Designing a nanobody against a T9SS type A sorting domain

The target is a T9SS type A sorting domain-containing protein from a Bacteroidota bacterium, possibly just one domain of it. The site is a face of beta strands with a neighboring leucine-rich loop.

Target sequence: MVKIYPNPTHQNLTIEGDNLKTIRITDLLGREVFRKELQPKMSRQQIELPVLHSGVYLYTIHTINDTKSGKLLIE

Starting nanobody (VHH): EVQLVESGGGLVQAGGSLRLSCAASGSISDFFMIGWYRQAPGKQRVVVASILSTGILLYSNSVKGRFTISRDNAKNTVYLQMNSLKPEDTAVYYCWLLFQSNSSYWGQGTQVTVSS

Here is the predicted structure of the unmutated complex.
């Protein structure tokens, strides 16, 4: 199970899950605004996003077994 | 709980057309976004086209003008009409549903192969 918080956020995200490989964030048109390789052995990781315009974005988190996507609200 | 079943993939010559369907089992009345992603071999899964709950249609730049997304509420089905297909459109196409609650679901995917 993958969790991402806080949501909404300004710049800080925590990602929880097993075997985390990558996170990718796009706008609603699919234009990438952020990508990071994650540490598969760390079940909880903090990342800092670049400064983004407030609004709705899409995240995609890839693990060894799964792909998890959702909306991310930037304030 | 919702299941998504894609159909309509196949092999087609460059310049040809295909229509993909995604049938949803269960209520999607509280959706935020539904649409299509694709994943080519060795590439990451990327959004292709989507419908927002507001009715707004969104397309990636690589497919704008060639692909059309539509929805048939009576059949609980979302379609992707793909015209002027190119070899670079070759991928597994996934239906994707995101609810307002941020719960999301993927279909199992349908292969589209575009030969030159």
């Amino acid at each position: 199970m993958v969790k991402i918080y806080p949501n909404p956020t300004h710049q800080n995200l925590t990602i929880e899950g097993d075997n985390l490989k990558t996170i990718r964030i796009t706008d609603l048109l699919g234009r990438e605004v952020f990508r990071k390789e994650l540490q598969p052995k760390m079940s909880r990781q903090q990342i800092e996003l670049p400064v983004l315009h407030s609004g709705v974005y899409l995240y995609t988190i890839h693990t060894i077994n799964d792909t998890k996507s959702g909306k991310l609200l930037i304030e | 709980e919702v299941q998504l079943v894609e159909s309509g993939g196949g092999l087609v010559q460059a310049g040809g057309s295909l229509r993909l369907s995604c049938a949803a089992s269960g209520s999607i009345s509280d959706f935020f976004m539904i649409g299509w992603y694709r994943q080519a071999p060795g590439k990451q899964r990327v959004v292709v086209a989507s419908i927002l709950s507001t009715g707004i249609l969104l397309y990636s730049n690589s497919v704008k003008g060639r692909f059309t997304i539509s929805r048939d509420n009576a059949k609980n089905t979302v379609y992707l009409q793909m015209n002027s297909l190119k070899p670079e459109d070759t991928a597994v196409y996934y239906c994707w549903l995101l609810f307002q609650s941020n719960s999301s679901y993927w279909g199992q995917g349908t292969q589209v192969t575009v030969s030159s």

Numbering is sequential along each chain rather than by an antibody scheme. All structures and binding effects here come from prediction, not from laboratory tests. Each mutant is made from, and compared with, the best design so far.

Problem: Binder S104, in CDR3, hydrogen bonds to the backbone of target S69. What does S104D do?

Solution: It is predicted to boost binding greatly and is carried forward. The aspartate keeps that bond, adds another to S69 and forms a salt bridge with target K68, while binder W96 also gains a bond to S69. Pairing with the lysine's positive charge probably helps.

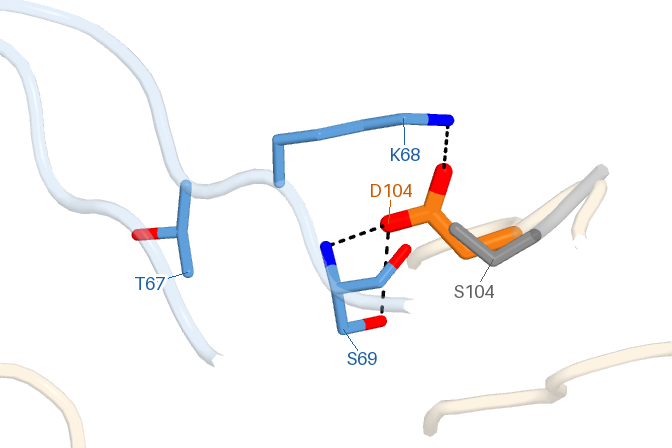
S104D beside target T67, K68 and S69, with the old side chain gray, the new one orange and target residues blue. Here and below, any dashes link polar atoms that lie close in one sampled model; some don't hold up in repeat predictions, and the text doesn't count them.

Problem: Binder F32, in CDR1, rests against target V56 and K71. How does F32L fare?

Solution: Predicted affinity is far lower, and the nanobody cannot be placed reliably. Leucine may be unable to replace the flat ring's packing.

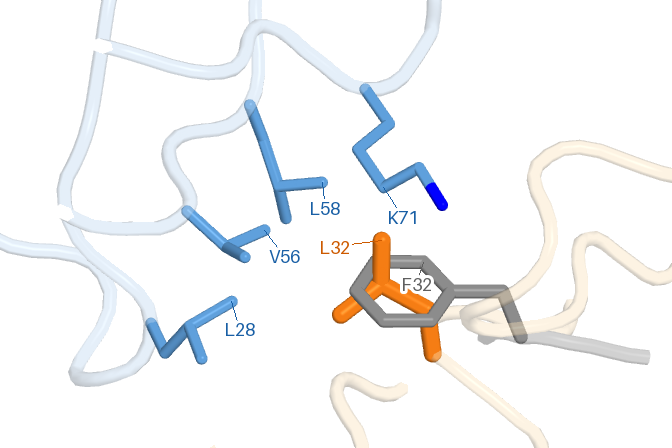
F32L with target L28, V56, L58 and K71.

Problem: Binder N102, in CDR3, lies against target G70 and K71 and bonds to the K71 backbone. What follows from N102D?

Solution: It is predicted to destabilize the complex greatly. The aspartate keeps those contacts and adds a salt bridge to K71 and a backbone bond to target K68, so the contacts do not explain the loss. One possibility is the cost of stripping water from another charge.

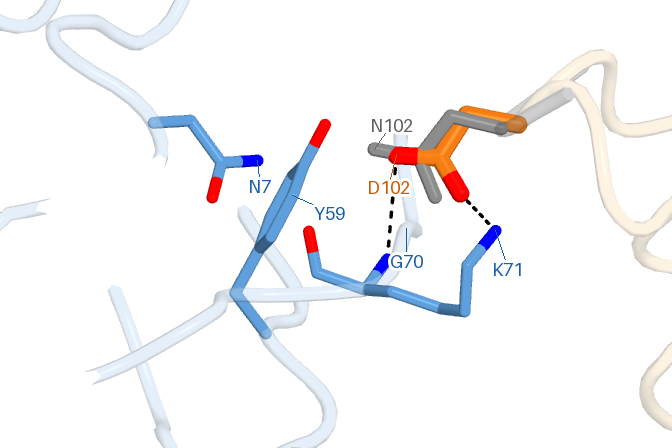
N102D with target N7, Y59, G70 and K71.

Problem: Binder L52, in CDR2, only grazes target L28. What is the effect of L52Y?

Solution: It is predicted to diminish binding sharply. The tyrosine meets target L28 and L58 and bonds to the L28 backbone, but binder L58 loses L28, and binder W96 and D104 lose bonds to target S69. The larger ring may shift the whole nanobody.

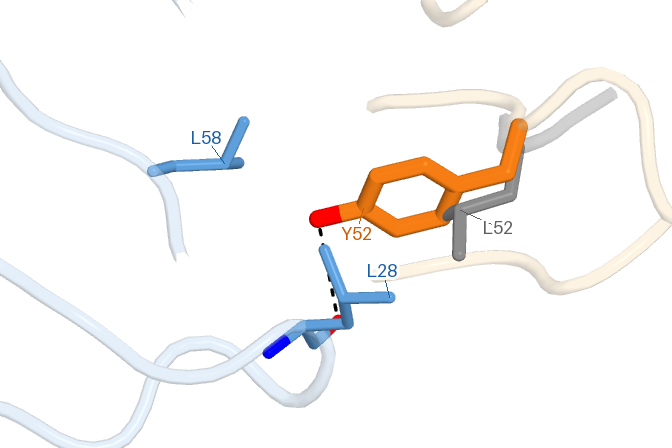
L52Y with target L28 and L58.

Problem: Binder L98, in CDR3, sits against target G70. What happens with L98M?

Solution: Predicted affinity falls steeply. Methionine touches target S69 as well as G70, but binder W96 loses its bond to S69 and D104 its bond to the S69 backbone. The longer chain may crowd these neighbors.

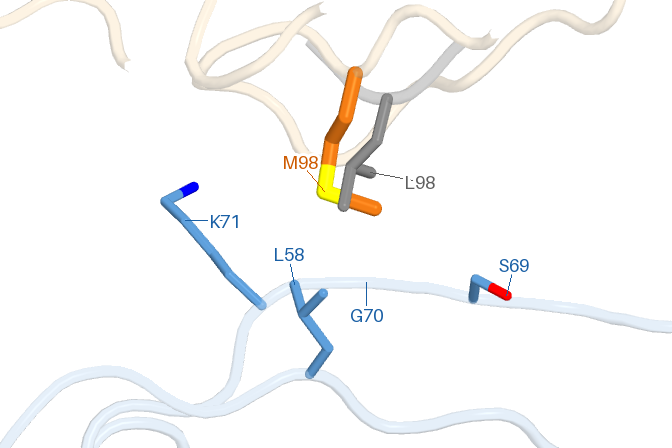
L98M with target L58, S69, G70 and K71.

Problem: Binder D104 pairs with target K68 and bonds to S69. How does D104E compare?

Solution: Predicted affinity is lower. The salt bridge and backbone bond survive, but the other bond to S69 goes, as do those from binder W96 to target S69 and binder W106 to target T67. The extra length probably spoils the fit.

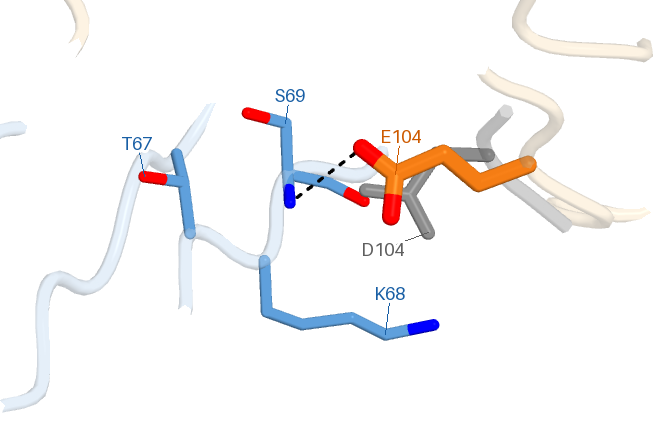
D104E with target T67, K68 and S69.

Problem: At the same binder position, facing target K68 and S69, what does D104Y do?

Solution: It is predicted to destabilize the complex severely. Tyrosine leans on S69 without the salt bridge or hydrogen bonds, and binder W106 leaves target T67. A bulky, neutral ring seems ill suited to this polar spot.

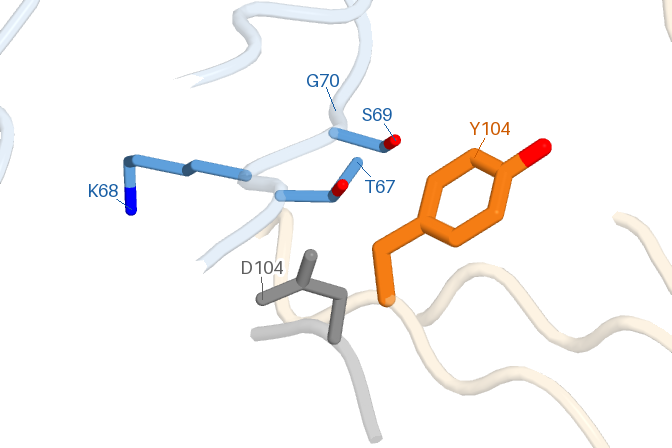
D104Y with target T67, K68, S69 and G70.

Problem: Binder L58, in CDR2, contacts target L28 and L29. What comes of L58M?

Solution: It is predicted to stabilize the complex and is kept. Methionine also reaches target G30, and binder framework residues Y37, V46 and V47 gain contact with target T60, R24 and L58, respectively. A flexible, nonpolar chain may follow the loop more closely.

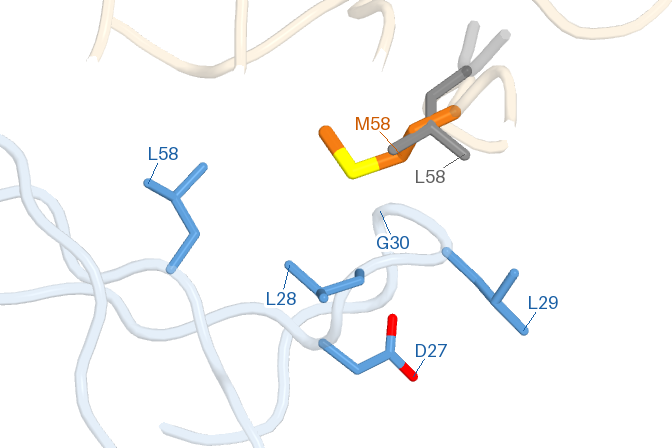
L58M with target D27, L28, L29, G30 and L58.

Problem: Binder Y59, in CDR2, brushes target L29 and G30, while binder F99, in CDR3, has no lasting contact. What do Y59F and F99I do together?

Solution: The pair is predicted to boost binding, and both are carried forward. F59 still only brushes the loop and I99 has no lasting contact, so the contacts offer no explanation. Neither substitution can be credited alone.

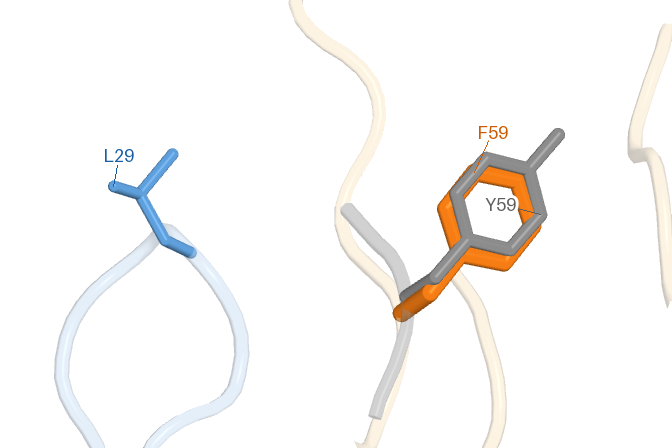
Y59F with target L29.

Problem: In this updated design, binder D104 still engages target K68 and S69. How does D104E fare here?

Solution: Predicted affinity is much lower. Glutamate bonds to S69 but forms no salt bridge, and binder M33 loses target L28 and L58. Again, side-chain length appears to matter as well as charge.

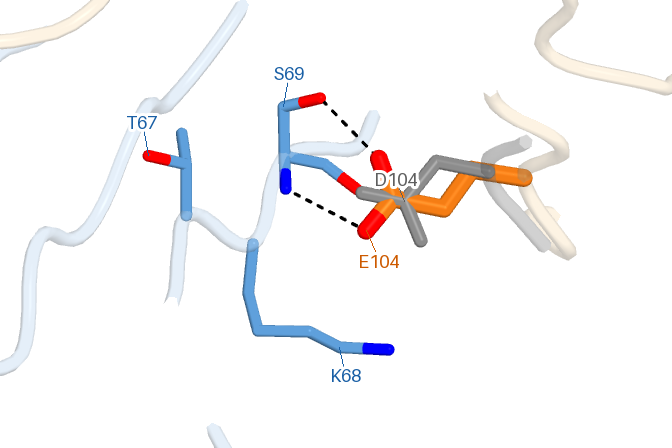
D104E in the updated design, with target T67, K68 and S69.

Problem: Binder M58 spans target L28, L29 and G30. What does the reversion M58L do?

Solution: It is predicted to diminish binding greatly. Leucine touches only L29, while binder M33 loses target L28 and binder Q44 and V46 lose contacts with target R24. Methionine's reach likely helps seat the surrounding interface.

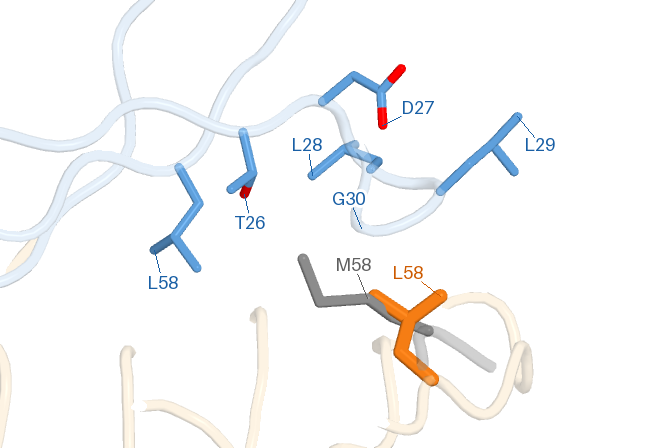
M58L with target T26, D27, L28, L29, G30 and L58.

Problem: Binder F32 still lies against target V56 and K71. What results from F32W?

Solution: Predicted affinity drops sharply, with no dependable binding arrangement. Since leucine also fares poorly, this spot may need phenylalanine's particular size and shape.

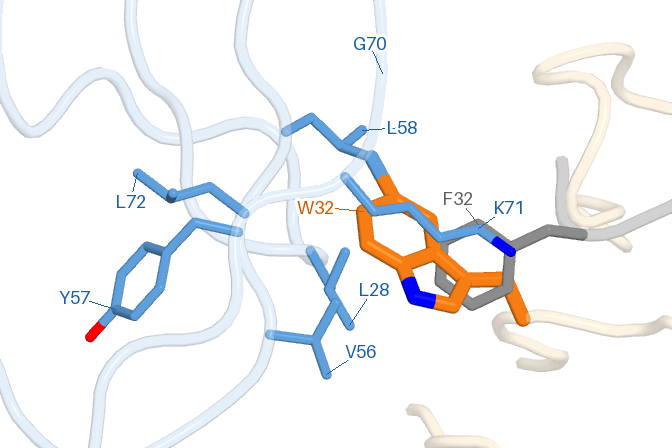
F32W with target L28, V56, L58 and K71 among its neighbors.

Problem: Binder W96, in CDR3, covers target L58 and S69 and bonds to S69. What does W96T do?

Solution: It is predicted to destabilize the complex greatly, leaving the nanobody's placement uncertain. Threonine can hydrogen bond but is probably too small to fill the space.

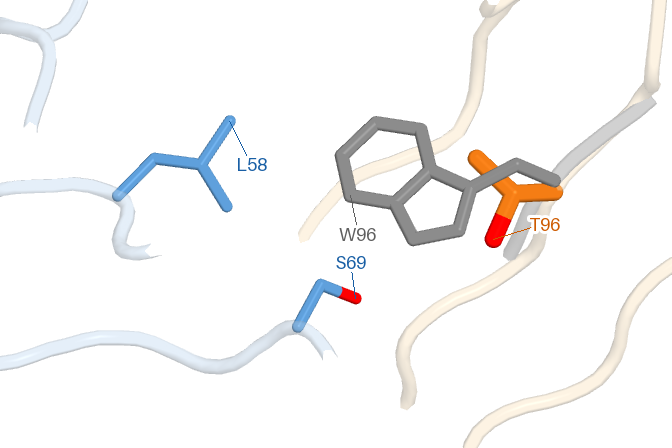
W96T laid onto the earlier design's pose, with target L58 and S69.

Problem: Binder D104 links to target K68 and S69. How does D104G compare?

Solution: Predicted affinity is far lower, and no reliable complex emerges. Glycine removes the side chain and may also loosen CDR3.

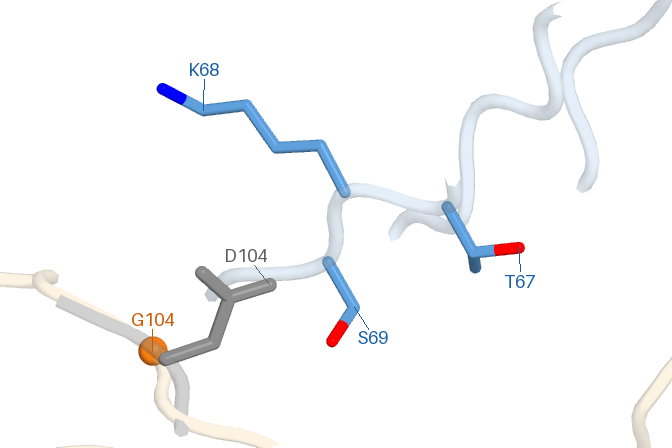
D104G with target T67, K68 and S69.

Problem: Where binder W96 meets target L58 and S69, what is the effect of W96I?

Solution: It is predicted to diminish binding severely, again without a trustworthy placement. Nonpolar character alone seems insufficient, as isoleucine lacks both the broad ring and its hydrogen-bond donor.

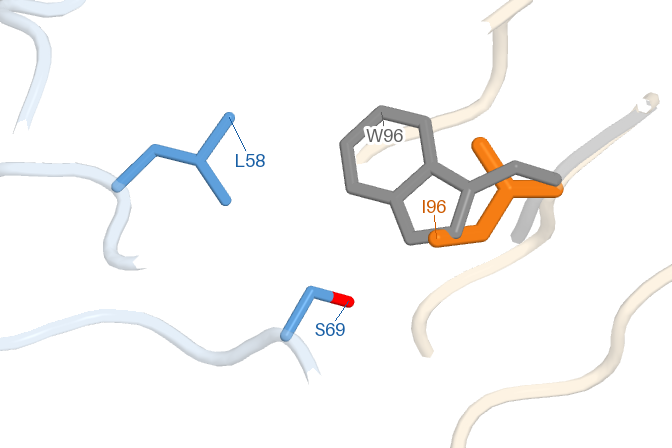
W96I laid onto the earlier design's pose, with target L58 and S69.

Problem: Binder F59 lightly touches target L29 and G30. What happens with F59H?

Solution: Predicted affinity is lower. Histidine grazes only L29, and binder M58 loses target L28, though binder F32 gains it. A polar ring may support its neighbor less well, but the evidence is thin.

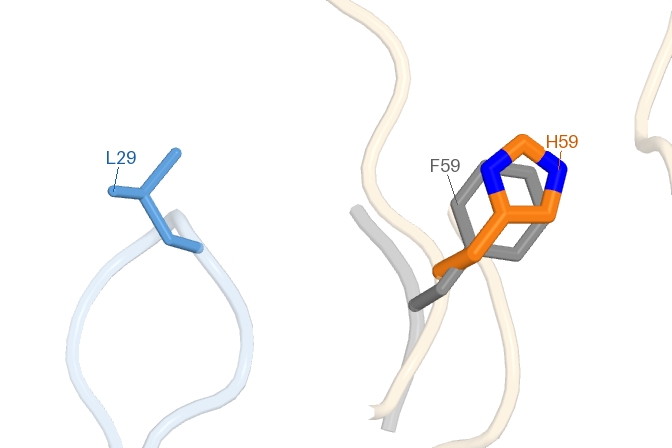
F59H with target L29.

Problem: Binder D104 holds its salt bridge to target K68 and its bonds to S69. What does D104Q do?

Solution: It is predicted to destabilize the complex. Glutamine touches K68 and bonds to the backbone of target T67 and S69, but the salt bridge and binder W96's bond to S69 vanish. Lost charge and added length may both contribute.

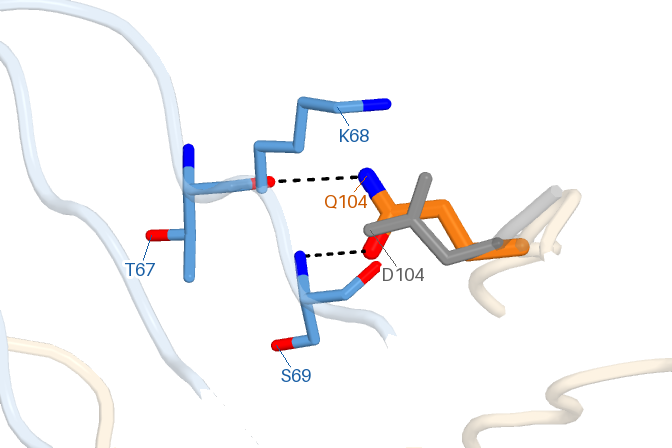
D104Q with target T67, K68 and S69.

Problem: With binder D104 facing target K68 and S69 as before, how does D104N fare?

Solution: It is predicted to diminish binding. Asparagine keeps the bond to the S69 backbone but loses K68, and binder W96 loses its bond to S69. Because the shape is nearly unchanged, the missing charge is the likely cause.

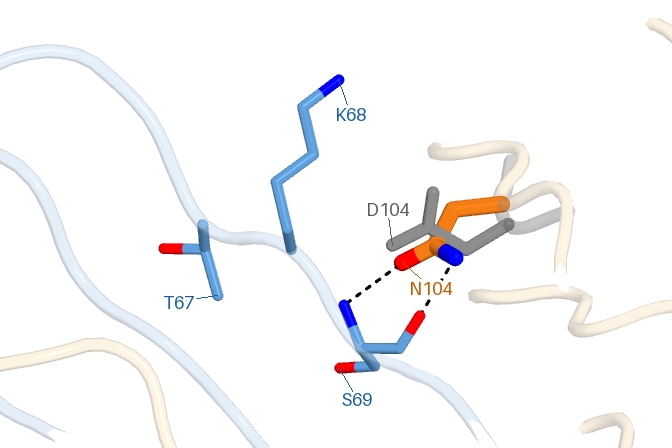
D104N with target T67, K68 and S69.

The best design overall carries L58M, Y59F, F99I and S104D. Its predicted affinity is far higher than that of the start, and its interface is modelled with confidence.

Final sequence: EVQLVESGGGLVQAGGSLRLSCAASGSISDFFMIGWYRQAPGKQRVVVASILSTGILMFSNSVKGRFTISRDNAKNTVYLQMNSLKPEDTAVYYCWLLIQSNSDYWGQGTQVTVSS

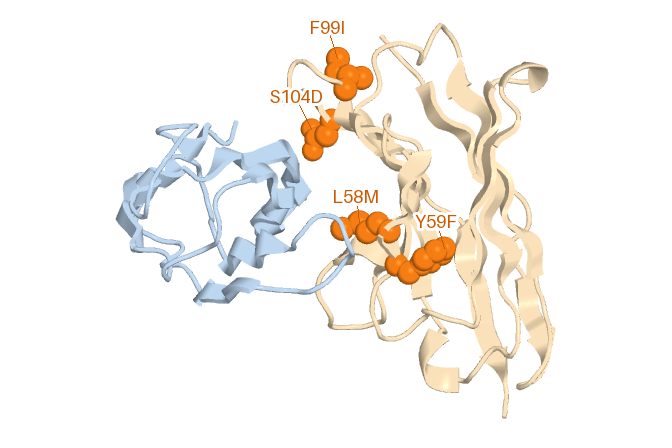
The final complex, with the target pale blue, the binder pale orange and side chains that differ from the start as orange spheres.

Against this target, the predictions favor a CDR3 that follows the strand from target T67 to K71. They prefer a short acid at binder position 104, tryptophan at 96, leucine at 98 and neutral asparagine at 102. Phenylalanine at binder 32 suits target V56 and K71, and flexible methionine at binder 58 suits the loop from target L28 to G30. Binder F59 and I99 are favored as a pair, with phenylalanine preferred to histidine at 59.

The predictions argue against resizing binder F32, shrinking W96, enlarging L52 to tyrosine, adding an acid at 102, or lengthening or neutralizing D104. A new salt bridge or extra contact does not by itself raise predicted affinity, and the favored substitutions largely preserve the surrounding interface.